Researcher: Let's begin with the starting design and how it sits. The sequences are below.
Target, a DUF3768 domain-containing protein: MDREKIKTLVQQKNDNFRKNILYLAAKVNRYHLNITPAVGFEASKDESFIYRIIEAVANGSFNDDNDPHLEHDFNFFTFEGERYFWKIDYFADERLDRHPGEENLLNDEKCFRVLTIGEAAEY
Starting binder, a 63-residue minibinder: KVKLKRIEVVRSPFRKNGKLPPPEEDEPLDALKNLKFSDPDFEEKIAEFKEEGFNLRLVFELE

Here is the predicted structure of the unmutated complex.
Amino acid sequence: MDREKIKTLVQQKNDNFRKNILYLAAKVNRYHLNITPAVGFEASKDESFIYRIIEAVANGSFNDDNDPHLEHDFNFFTFEGERYFWKIDYFADERLDRHPGEENLLNDEKCFRVLTIGEAAEY
Amino acid sequence: KVKLKRIEVVRSPFRKNGKLPPPEEDEPLDALKNLKFSDPDFEEKIAEFKEEGFNLRLVFELE
């Protein structure tokens, strides 16, 4: 499989995670949803905040130069008057301490995807 | 349909940027085993996690 095909498949896999965060985080222990402390604080005021911001992430688009490698693994966005980010990071195991290797980004047996939602200042 | 099952305290994905190491004891994690957004001291605990470079993993289950 050539490198351009792999890159396209990684992009598609990341889009699928972003658009199905709740389902994948619930069904497959290789997909994790994390939030930063600031997002946790907003959720403590109103737990529905979590579901609303997840939908905003799912509905986002990629404009400008925020995604120069076209992997669809990061973006900034505005939500309810504040600036946030989301980011997908890849790890070889649940300890989140090493990269799985570029050749393993499509292999759910060797790759954990962690999607983090946070305030832009926490990035 | 999805339901929030639990909240776990986890390291930030950016730990390799010189953030503090994880706690060597399990006591803070044990005290937070049933962490809920509605806990009266939630904000105080979140402030501590921010300074130590921790995030929250949301664990869901299918209904």
What holds the two together at the outset?

Modeller: Mostly a strand and a loop. The binder's second strand runs beside a target strand, with the backbones of Leu56 and Leu58 hydrogen-bonded to the target's Ile35 and Leu33. Farther along, the binder's Phe60 and Leu62 lie over the target's helical residues Leu22, Ala26 and Lys27. The binder's Phe37, in a loop, sits among the target's Ile35, Ala43, Ser44, Glu47 and Ile50. Its helix 2 rests on the target's Pro37, Gly40 and Phe41, and an early loop, with Pro13 and Phe14, reaches the target's Lys87, Asp89, Phe91 and Tyr123.

Researcher: How solid is that picture?

Modeller: It is all computed: models generate the interfaces, and scoring them predicts the effect on binding. Nothing here is measured. Each trial alters the working design, and its changes are carried forward only if it is predicted to bind better.

Researcher: Trial 1 is P13A, in the early loop. Is predicted binding preserved, improved or reduced?

Modeller: Improved, on the predictions, so Ala13 joins the working design. Pro13 touched the target's Asp89 and Phe91. Ala13 keeps Phe91, gives up Asp89 and picks up Val114, while the binder's Phe42 loses Gly40. Perhaps the small, nonpolar alanine simply fits better beside Phe91 and Val114 than the bulkier proline ring did.

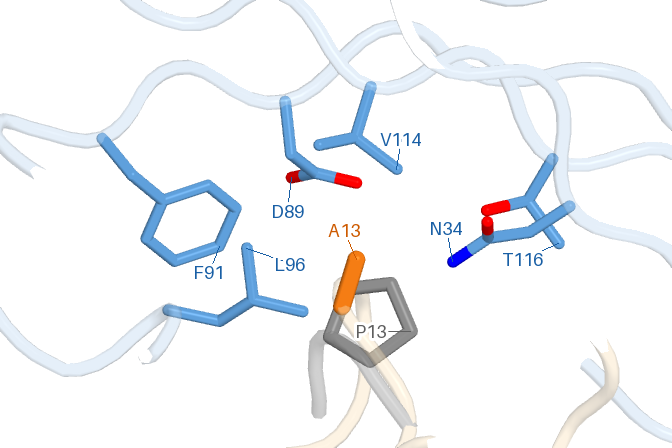
P13A, with the old side chain in gray, the new one in orange and the target's Asn34, Asp89, Phe91, Leu96, Val114 and Thr116 in blue. Dashes in these pictures mark polar contacts in a single prediction; the text counts only contacts that most of the models share.

Researcher: Trial 2 is R15F+N55Y+L56Y, one change in the early loop and two in strand 2. Does it hurt the binder's predicted binding?

Modeller: Yes, by a large margin in the predictions, and the working design stays as it was. Arg15 had a side-chain hydrogen bond to the backbone of the target's Glu122; Phe15 rests on Asp89 instead. Tyr55 trades the target's Ile35 for Pro37 and Thr116, while Tyr56 keeps its backbone bond to Ile35 and spreads onto Thr36 and Pro37. One likely cost is the lost polar bond, which phenylalanine cannot replace, but three changes together leave the blame unassigned.

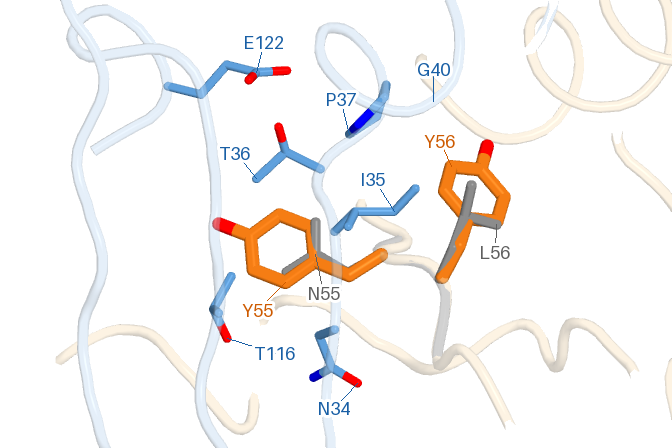
L56Y and N55Y, shown with the target's Asn34, Ile35, Thr36, Pro37, Gly40, Thr116 and Glu122.

Researcher: Trial 3 is L56F alone, in strand 2. Better, worse or tie?

Modeller: Worse, as predicted, so Leu56 remains. The backbone bond to the target's Ile35 survives, but the side chain leaves Ile35 for Pro37. The binder's Phe42 regains Gly40, which doesn't make up for it. Phenylalanine is probably too large to settle over Ile35 as leucine does.

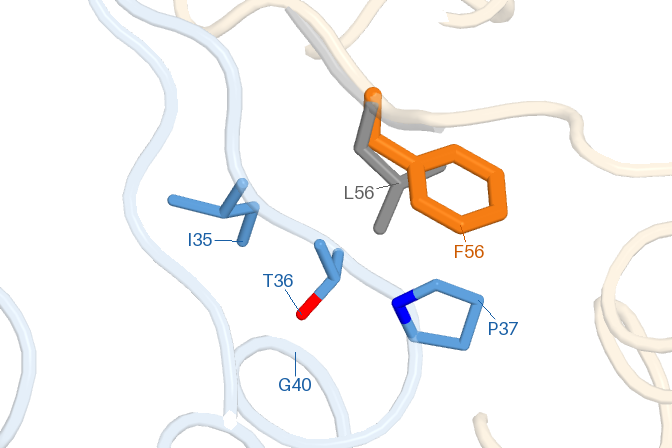
L56F, shown with the target's Ile35, Thr36, Pro37 and Gly40.

Researcher: Trial 4 is F14Y, in the early loop. Is predicted binding preserved, improved or reduced?

Modeller: Preserved, or close to it, in the predictions; the working design keeps Phe14. Both side chains lie against the target's Thr36, Phe85, Thr116 and Tyr123. Tyrosine adds a hydrogen bond to the backbone of the target's Glu122, and the binder's Glu43 gains one to Ser44. The aromatic ring, common to both, may be doing most of the work here.

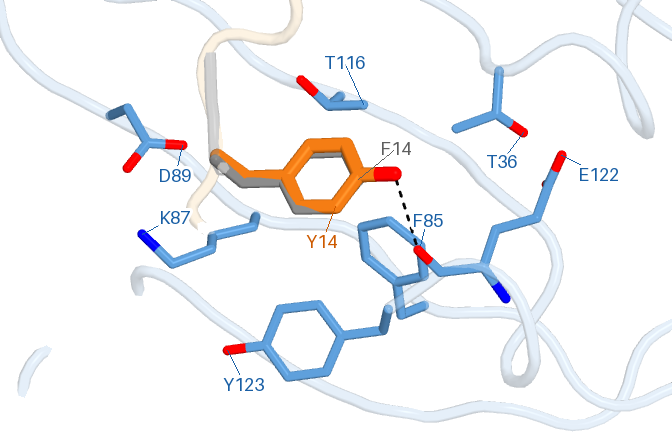
F14Y, shown with the target's Thr36, Phe85, Lys87, Asp89, Thr116, Glu122 and Tyr123.

Researcher: Trial 5 is E43K, on helix 2. Does that reversal of charge hurt the predicted binding?

Modeller: No, predicted binding is essentially unchanged, and Glu43 stays. Glutamate lies against the target's Phe41; lysine does too, and also reaches Ser44. Neither residue has a charged partner on the target, which may be why the sign of the charge matters so little.

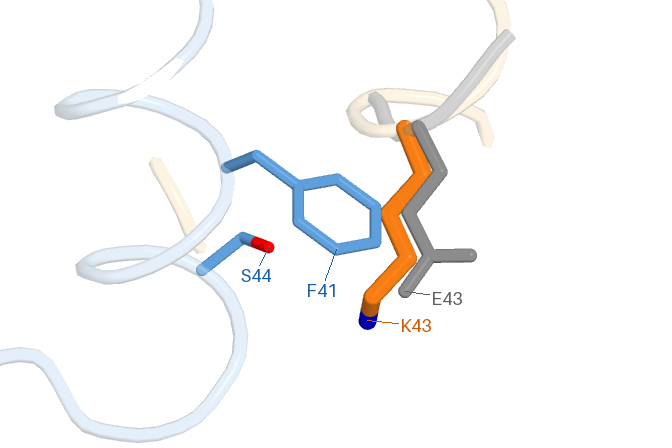
E43K, shown with the target's Phe41 and Ser44.

Researcher: Trial 6 is L58F, in the middle of strand 2. How would you tag it: better, worse or tie?

Modeller: Worse, by prediction, so Leu58 stays. The backbone bond to the target's Leu33 holds, but the new side chain no longer touches Leu33, only Ile35 and Ile50. Its neighbours suffer too: the binder's Phe37 loses Ile35 and Ile50, and Leu56 loses Ile35. An extra hydrogen bond from the binder's Arg57 to His32 doesn't offset this. The larger ring probably crowds a spot that leucine fills neatly.

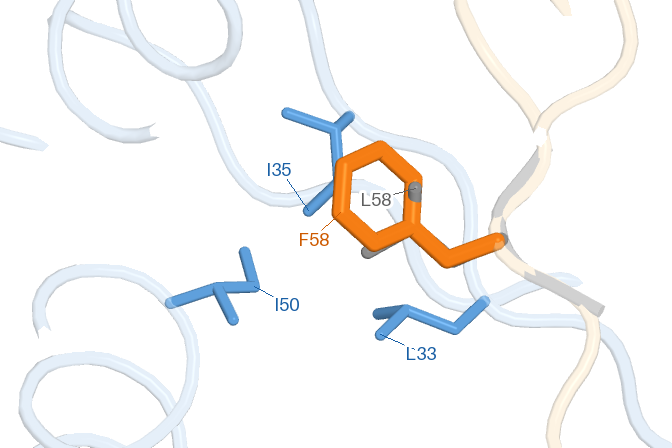
L58F, shown with the target's Leu33, Ile35 and Ile50.

Researcher: Trial 7 is R15W+I46W+F60V, spread over the early loop, helix 2 and strand 2. What happens to predicted binding?

Modeller: It is reduced, on the predictions, and none of the three is kept. Trp15 finds no lasting contact in place of Arg15's bond to the target's Glu122. Trp46 stays on Pro37 and adds a hydrogen bond to its backbone. Val60 touches only Ala25 and Ala26, where Phe60 covered Leu22, Ala26, Leu33 and Tyr51. Valine may be too small to span that patch, though its share of the loss can't be separated out.

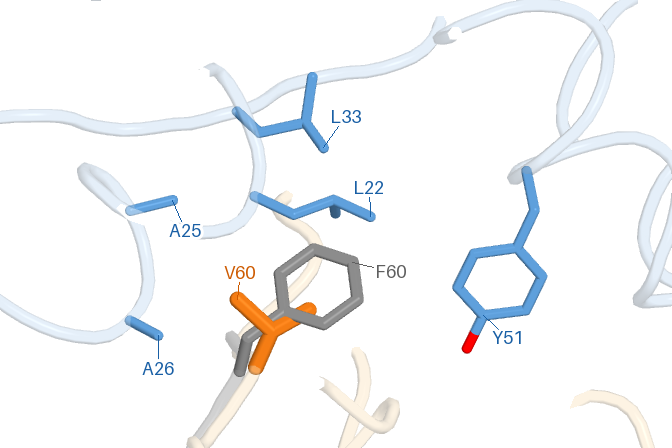
F60V as made alongside R15W and I46W, shown with the target's Leu22, Ala25, Ala26, Leu33 and Tyr51.

Researcher: Trial 8 is K50L, on helix 2. Does it hurt the binder's predicted binding?

Modeller: No, the prediction is about level, and Lys50 is kept. Lysine and leucine both lie against the target's Pro37, although the binder's Ile46 lets go of that same proline. A likely reason for the tie is that the contact needs only the carbon chain, which both residues have.

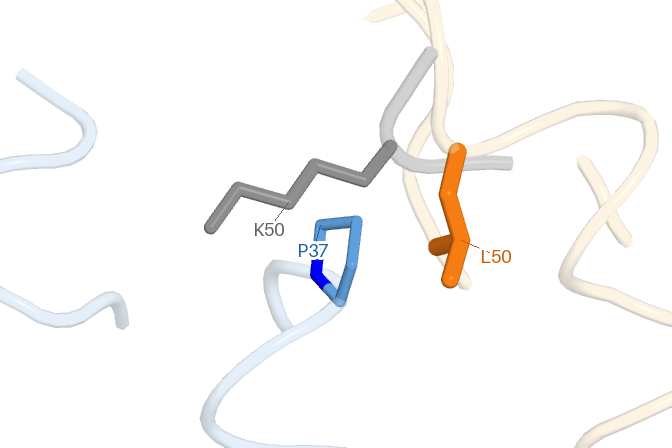
K50L, shown with the target's Pro37.

Researcher: Trial 9 is V2F+F37Y+L56I: one change in strand 1, one in the loop before helix 2, one in strand 2. Better, worse or tie?

Modeller: Far worse, in the predictions, and the working design is unaltered. Phe2 gains the target's Tyr23 and Ala26 beside Leu22, but the binder's Phe60 and Leu62 lose contacts in that same area. Tyr37 keeps only Ala43 and Ser44, dropping Ile35, Glu47 and Ile50. Ile56 matches leucine's contacts. The added hydroxyl may sit poorly among the greasy residues around position 37, but the three changes can't be untangled.

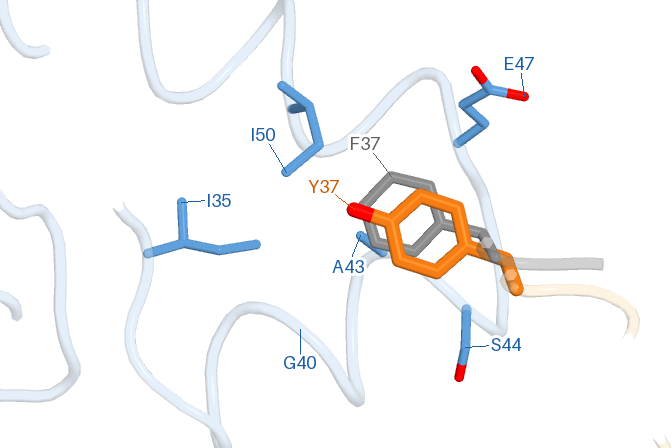
F37Y, shown with the target's Ile35, Gly40, Ala43, Ser44, Glu47 and Ile50.

Researcher: Trial 10 is F42R+N55S+F60P, one change on helix 2 and two in strand 2. Is predicted binding preserved, improved or reduced?

Modeller: Reduced, and heavily, by the predictions; all three are dropped. Arg42 stays at the target's Ser44 and adds a hydrogen bond to its backbone. Ser55 makes only faint contact where Asn55 held Ile35 and Thr36. Pro60 keeps Leu22 and Ala26 but loses Leu33 and Tyr51, and the binder's Phe37 loses Ile35, Ser44 and Ile50. Proline often disturbs a strand, so it is a plausible culprit, not a proven one.

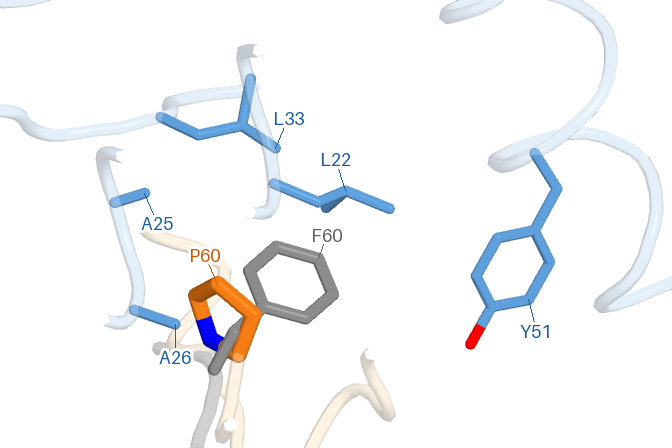
F60P, shown with the target's Leu22, Ala25, Ala26, Leu33 and Tyr51.

Researcher: Trial 11 is F37H on its own. Does that hurt the predicted binding?

Modeller: Yes, it is predicted to hurt, so Phe37 stays. Phenylalanine touched the target's Ile35, Ala43, Ser44, Glu47 and Ile50; histidine gives up all five and touches only Phe41. The binder's Leu32 and Leu35 move onto Phe41, with Leu32 also on Pro37, while Phe42 and Glu43 each lose a contact. Histidine is smaller and more polar, so it is probably a poor substitute in a mostly nonpolar pocket.

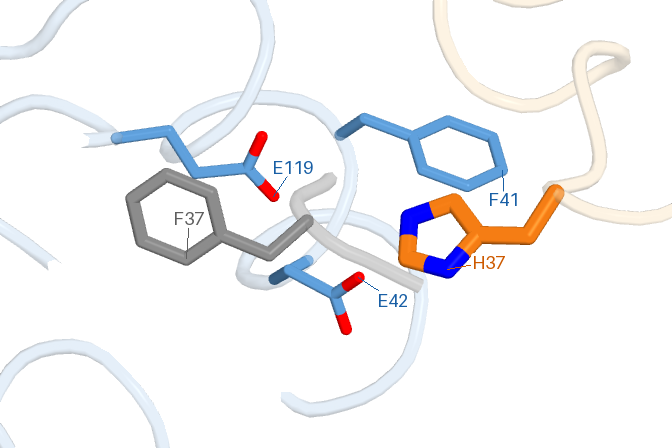
F37H, with the old binder laid onto the new pose, shown with the target's Phe41, Glu42 and Glu119.

Researcher: Trial 12 is I46A+K50E+N55D, two changes on helix 2 and one in strand 2. How is it tagged?

Modeller: Better, in the predictions, so Ala46, Glu50 and Asp55 join Ala13 in the working design. The direct contacts shrink, if anything: Ala46 only grazes the target's Pro37, Glu50 stays on Pro37 but sits near the like-charged Glu122, and Asp55 keeps Thr36 without Ile35. The gains are elsewhere. The binder's Arg15 now forms a salt bridge with Glu122, and Phe37 and Phe42 both reach Gly40. That pairing of opposite charges may help, but nothing shows which of the three changes matters.

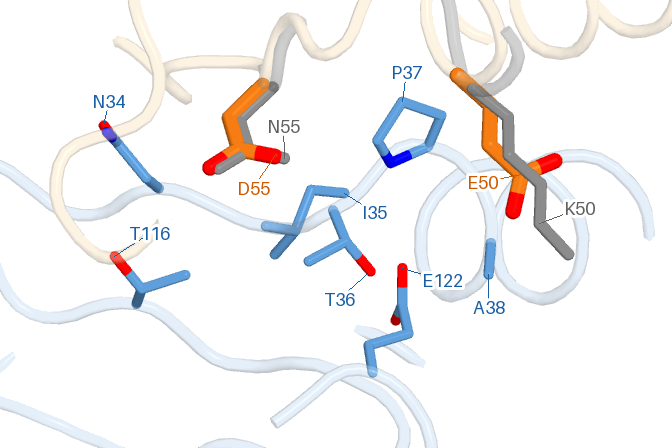
N55D and K50E, shown with the target's Asn34, Ile35, Thr36, Pro37, Ala38, Thr116 and Glu122.

Researcher: Trial 13 is E43R+L56K+F60V, on helix 2 and strand 2. Where does predicted binding go?

Modeller: Sharply down, by the predictions, and the working design holds. Glu43 had touched the target's Phe41, Leu56 had lain on Ile35, and Phe60 had covered Leu22, Ala26, Leu33 and Tyr51. For the variant, the model can't place the binder reliably, so there are no new contacts to trust. A charged lysine in place of Leu56 is a reasonable suspect, since Ile35 offers it no polar partner, but the set can't be split.

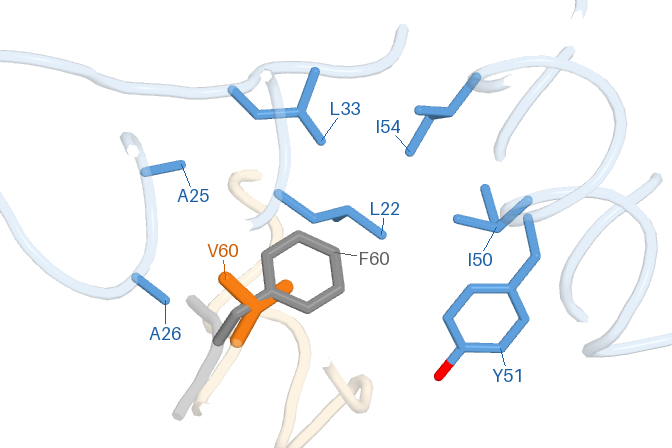
F60V as made alongside E43R and L56K, shown with the target's Leu22, Ala25, Ala26, Leu33, Ile50, Tyr51 and Ile54.

Researcher: Trial 14 is L56E+F60Y+L62Y, all in strand 2. Does it hurt the binder's predicted binding?

Modeller: Yes, severely, according to the predictions, and nothing is carried forward. Leu56 and Phe60 had the contacts just described, and Leu62 lay on the target's Ala26 and Lys27. Again the modelled position is too uncertain to read. Glutamate puts a charge where leucine met Ile35, which probably doesn't suit that surface, yet either tyrosine could share the blame.

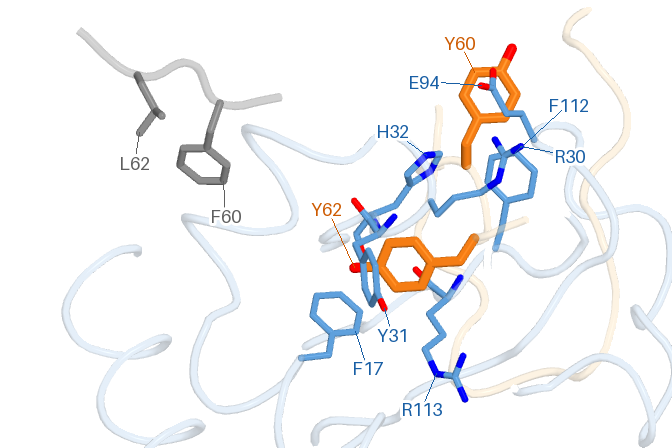
F60Y and L62Y, with the variant laid onto the earlier design's pose, shown with the target's Phe17, Arg30, Tyr31, His32, Glu94, Phe112 and Arg113.

Researcher: Trial 15 is V10E+F49M+E61K, in strand 1, helix 2 and strand 2. Better, worse or tie?

Modeller: Much worse, as predicted, and the working design stands. The contacts don't explain it. Val10, Phe49 and Glu61 each had only a glancing touch on the target, at Asn34, Pro37 and Ala26 respectively, and the variant has no dependable pose. Such residues may matter to the binder's own fold, but that is a guess.

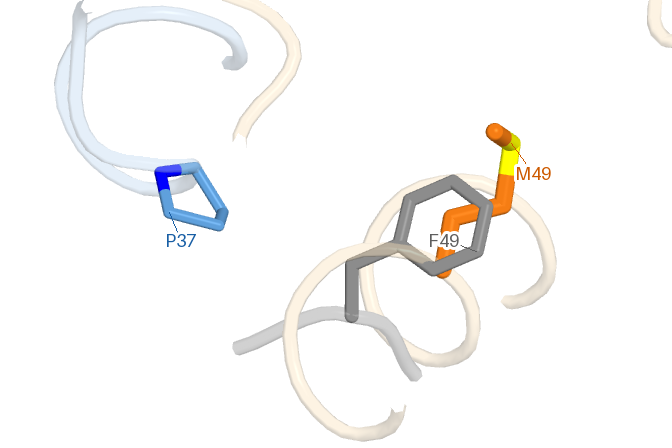
F49M, with the variant laid onto the earlier design's pose, shown with the target's Pro37.

Researcher: Trial 16 is E43V+F49I+D55F, two changes on helix 2 and one in strand 2. Is predicted binding preserved, improved or reduced?

Modeller: Reduced, in the predictions, so all three are left out. Locally little is lost: Val43 stays on the target's Phe41, Ile49 settles onto Pro37, and Phe55 keeps Thr36 and adds Thr116. Farther off, the binder's Arg15 loses its salt bridge with Glu122, Arg11 loses its packing on Leu96, and Phe14 swaps Thr36 for Lys87. Losing that charge pair may be part of the cost, whichever change brings it about.

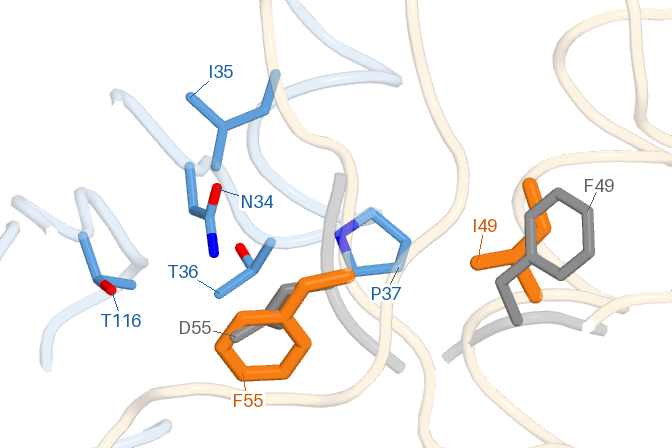
D55F and F49I, shown with the target's Asn34, Ile35, Thr36, Pro37 and Thr116.

Researcher: Trial 17 is F60L, a single change in strand 2. Does it hurt the predicted binding?

Modeller: No, it is predicted to be about even, and Phe60 remains. Leucine keeps the target's Leu22 and Ala26 but gives up Leu33 and Tyr51, while the binder's Val2 gains Ala26. Leucine is still a sizeable, greasy side chain, which may be enough for this patch.

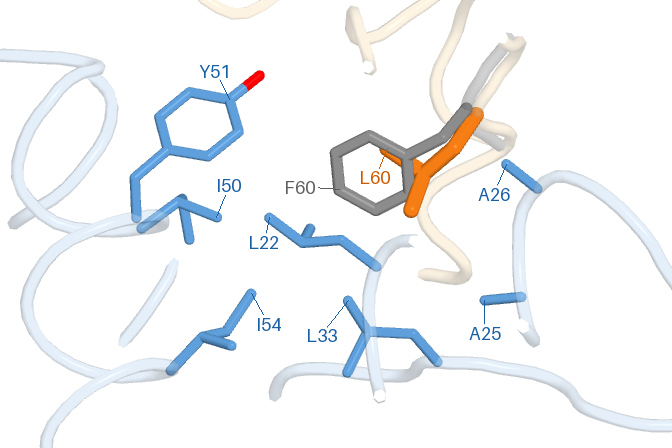
F60L, shown with the target's Leu22, Ala25, Ala26, Leu33, Ile50, Tyr51 and Ile54.

Researcher: Trial 18 is V10A+R11E+R57A, in strand 1, the early loop and strand 2. What tag does it get?

Modeller: Far worse, by prediction, and the working design is unchanged. Arg11 had a side-chain hydrogen bond to the backbone of the target's Leu96 and a salt bridge with Asp97; Glu11 holds nothing steadily. Arg57 had bonded to Asn29 and lain on His32, whereas Ala57 only brushes Leu33 and Asn34. Ala10 is as marginal as Val10 was. Glutamate facing Asp97 sets like charges against each other, a probable part of the loss, though not separable from R57A.

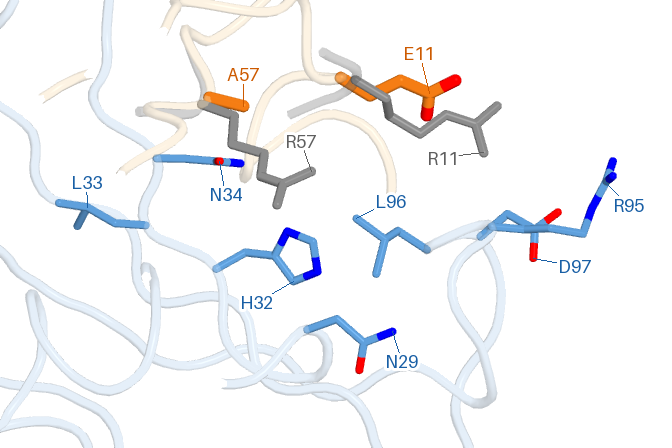
R57A and R11E, shown with the target's Asn29, His32, Leu33, Asn34, Arg95, Leu96 and Asp97.

Researcher: Trial 19 is V2I, in strand 1. Is predicted binding preserved, improved or reduced?

Modeller: Preserved, as far as the predictions can tell, and Val2 stays. Both residues sit on the target's Leu22, and isoleucine adds Tyr23. The two are so alike in size and greasiness that a tie is unsurprising.

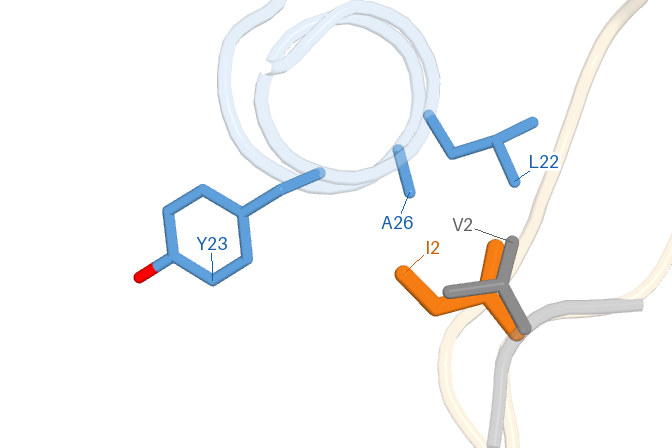
V2I, shown with the target's Leu22, Tyr23 and Ala26.

Researcher: So which design ends up best overall?

Modeller: The one from trial 12, which carries P13A+I46A+K50E+N55D and is predicted to bind far better than the start.
Final binder: KVKLKRIEVVRSAFRKNGKLPPPEEDEPLDALKNLKFSDPDFEEKAAEFEEEGFDLRLVFELE
Its modelled interface is confident, but whether it really binds is unknown.

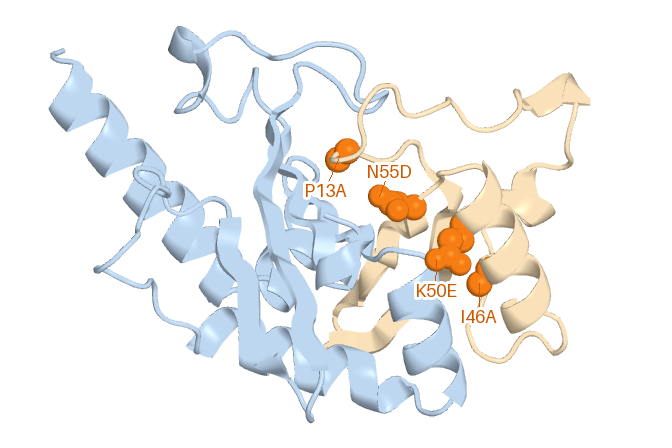
The whole final complex, with the target in pale blue, the binder in pale orange and the side chains that differ from the start as orange spheres.

Researcher: What does this target want from a binder, then?

Modeller: The predictions favor a leucine at 56 and at 58, against the target's Ile35 and Leu33. Phenylalanine alone is predicted to be worse at either position, and every set that replaces Leu56 loses heavily. Position 37 favors phenylalanine: histidine alone loses, and tyrosine appears only in a losing set. Position 60 takes phenylalanine or leucine, while valine, proline and tyrosine there all come in losing sets.

Researcher: And around the edges?

Modeller: Keep arginines at 11 and 15, near the target's Asp97 and Glu122; each set that removes one is predicted to lose, though never as a lone change. Arg57 deserves the same caution. Alanine beats proline at 13, an aromatic ring serves at 14, and valine or isoleucine at 2. Helix 2 is more forgiving, with lysine tolerated at 43 and leucine at 50. The gain with Ala46, Glu50 and Asp55 belongs to the trio.

Researcher: What should a designer avoid?

Modeller: Oversized rings at 56 and 58, polar swaps at 37, and, with less certainty, charges at 56 or proline in strand 2. Nor should a residue be assumed free to change because it hardly meets the target: altering 10, 49 and 61 together is predicted to be very costly.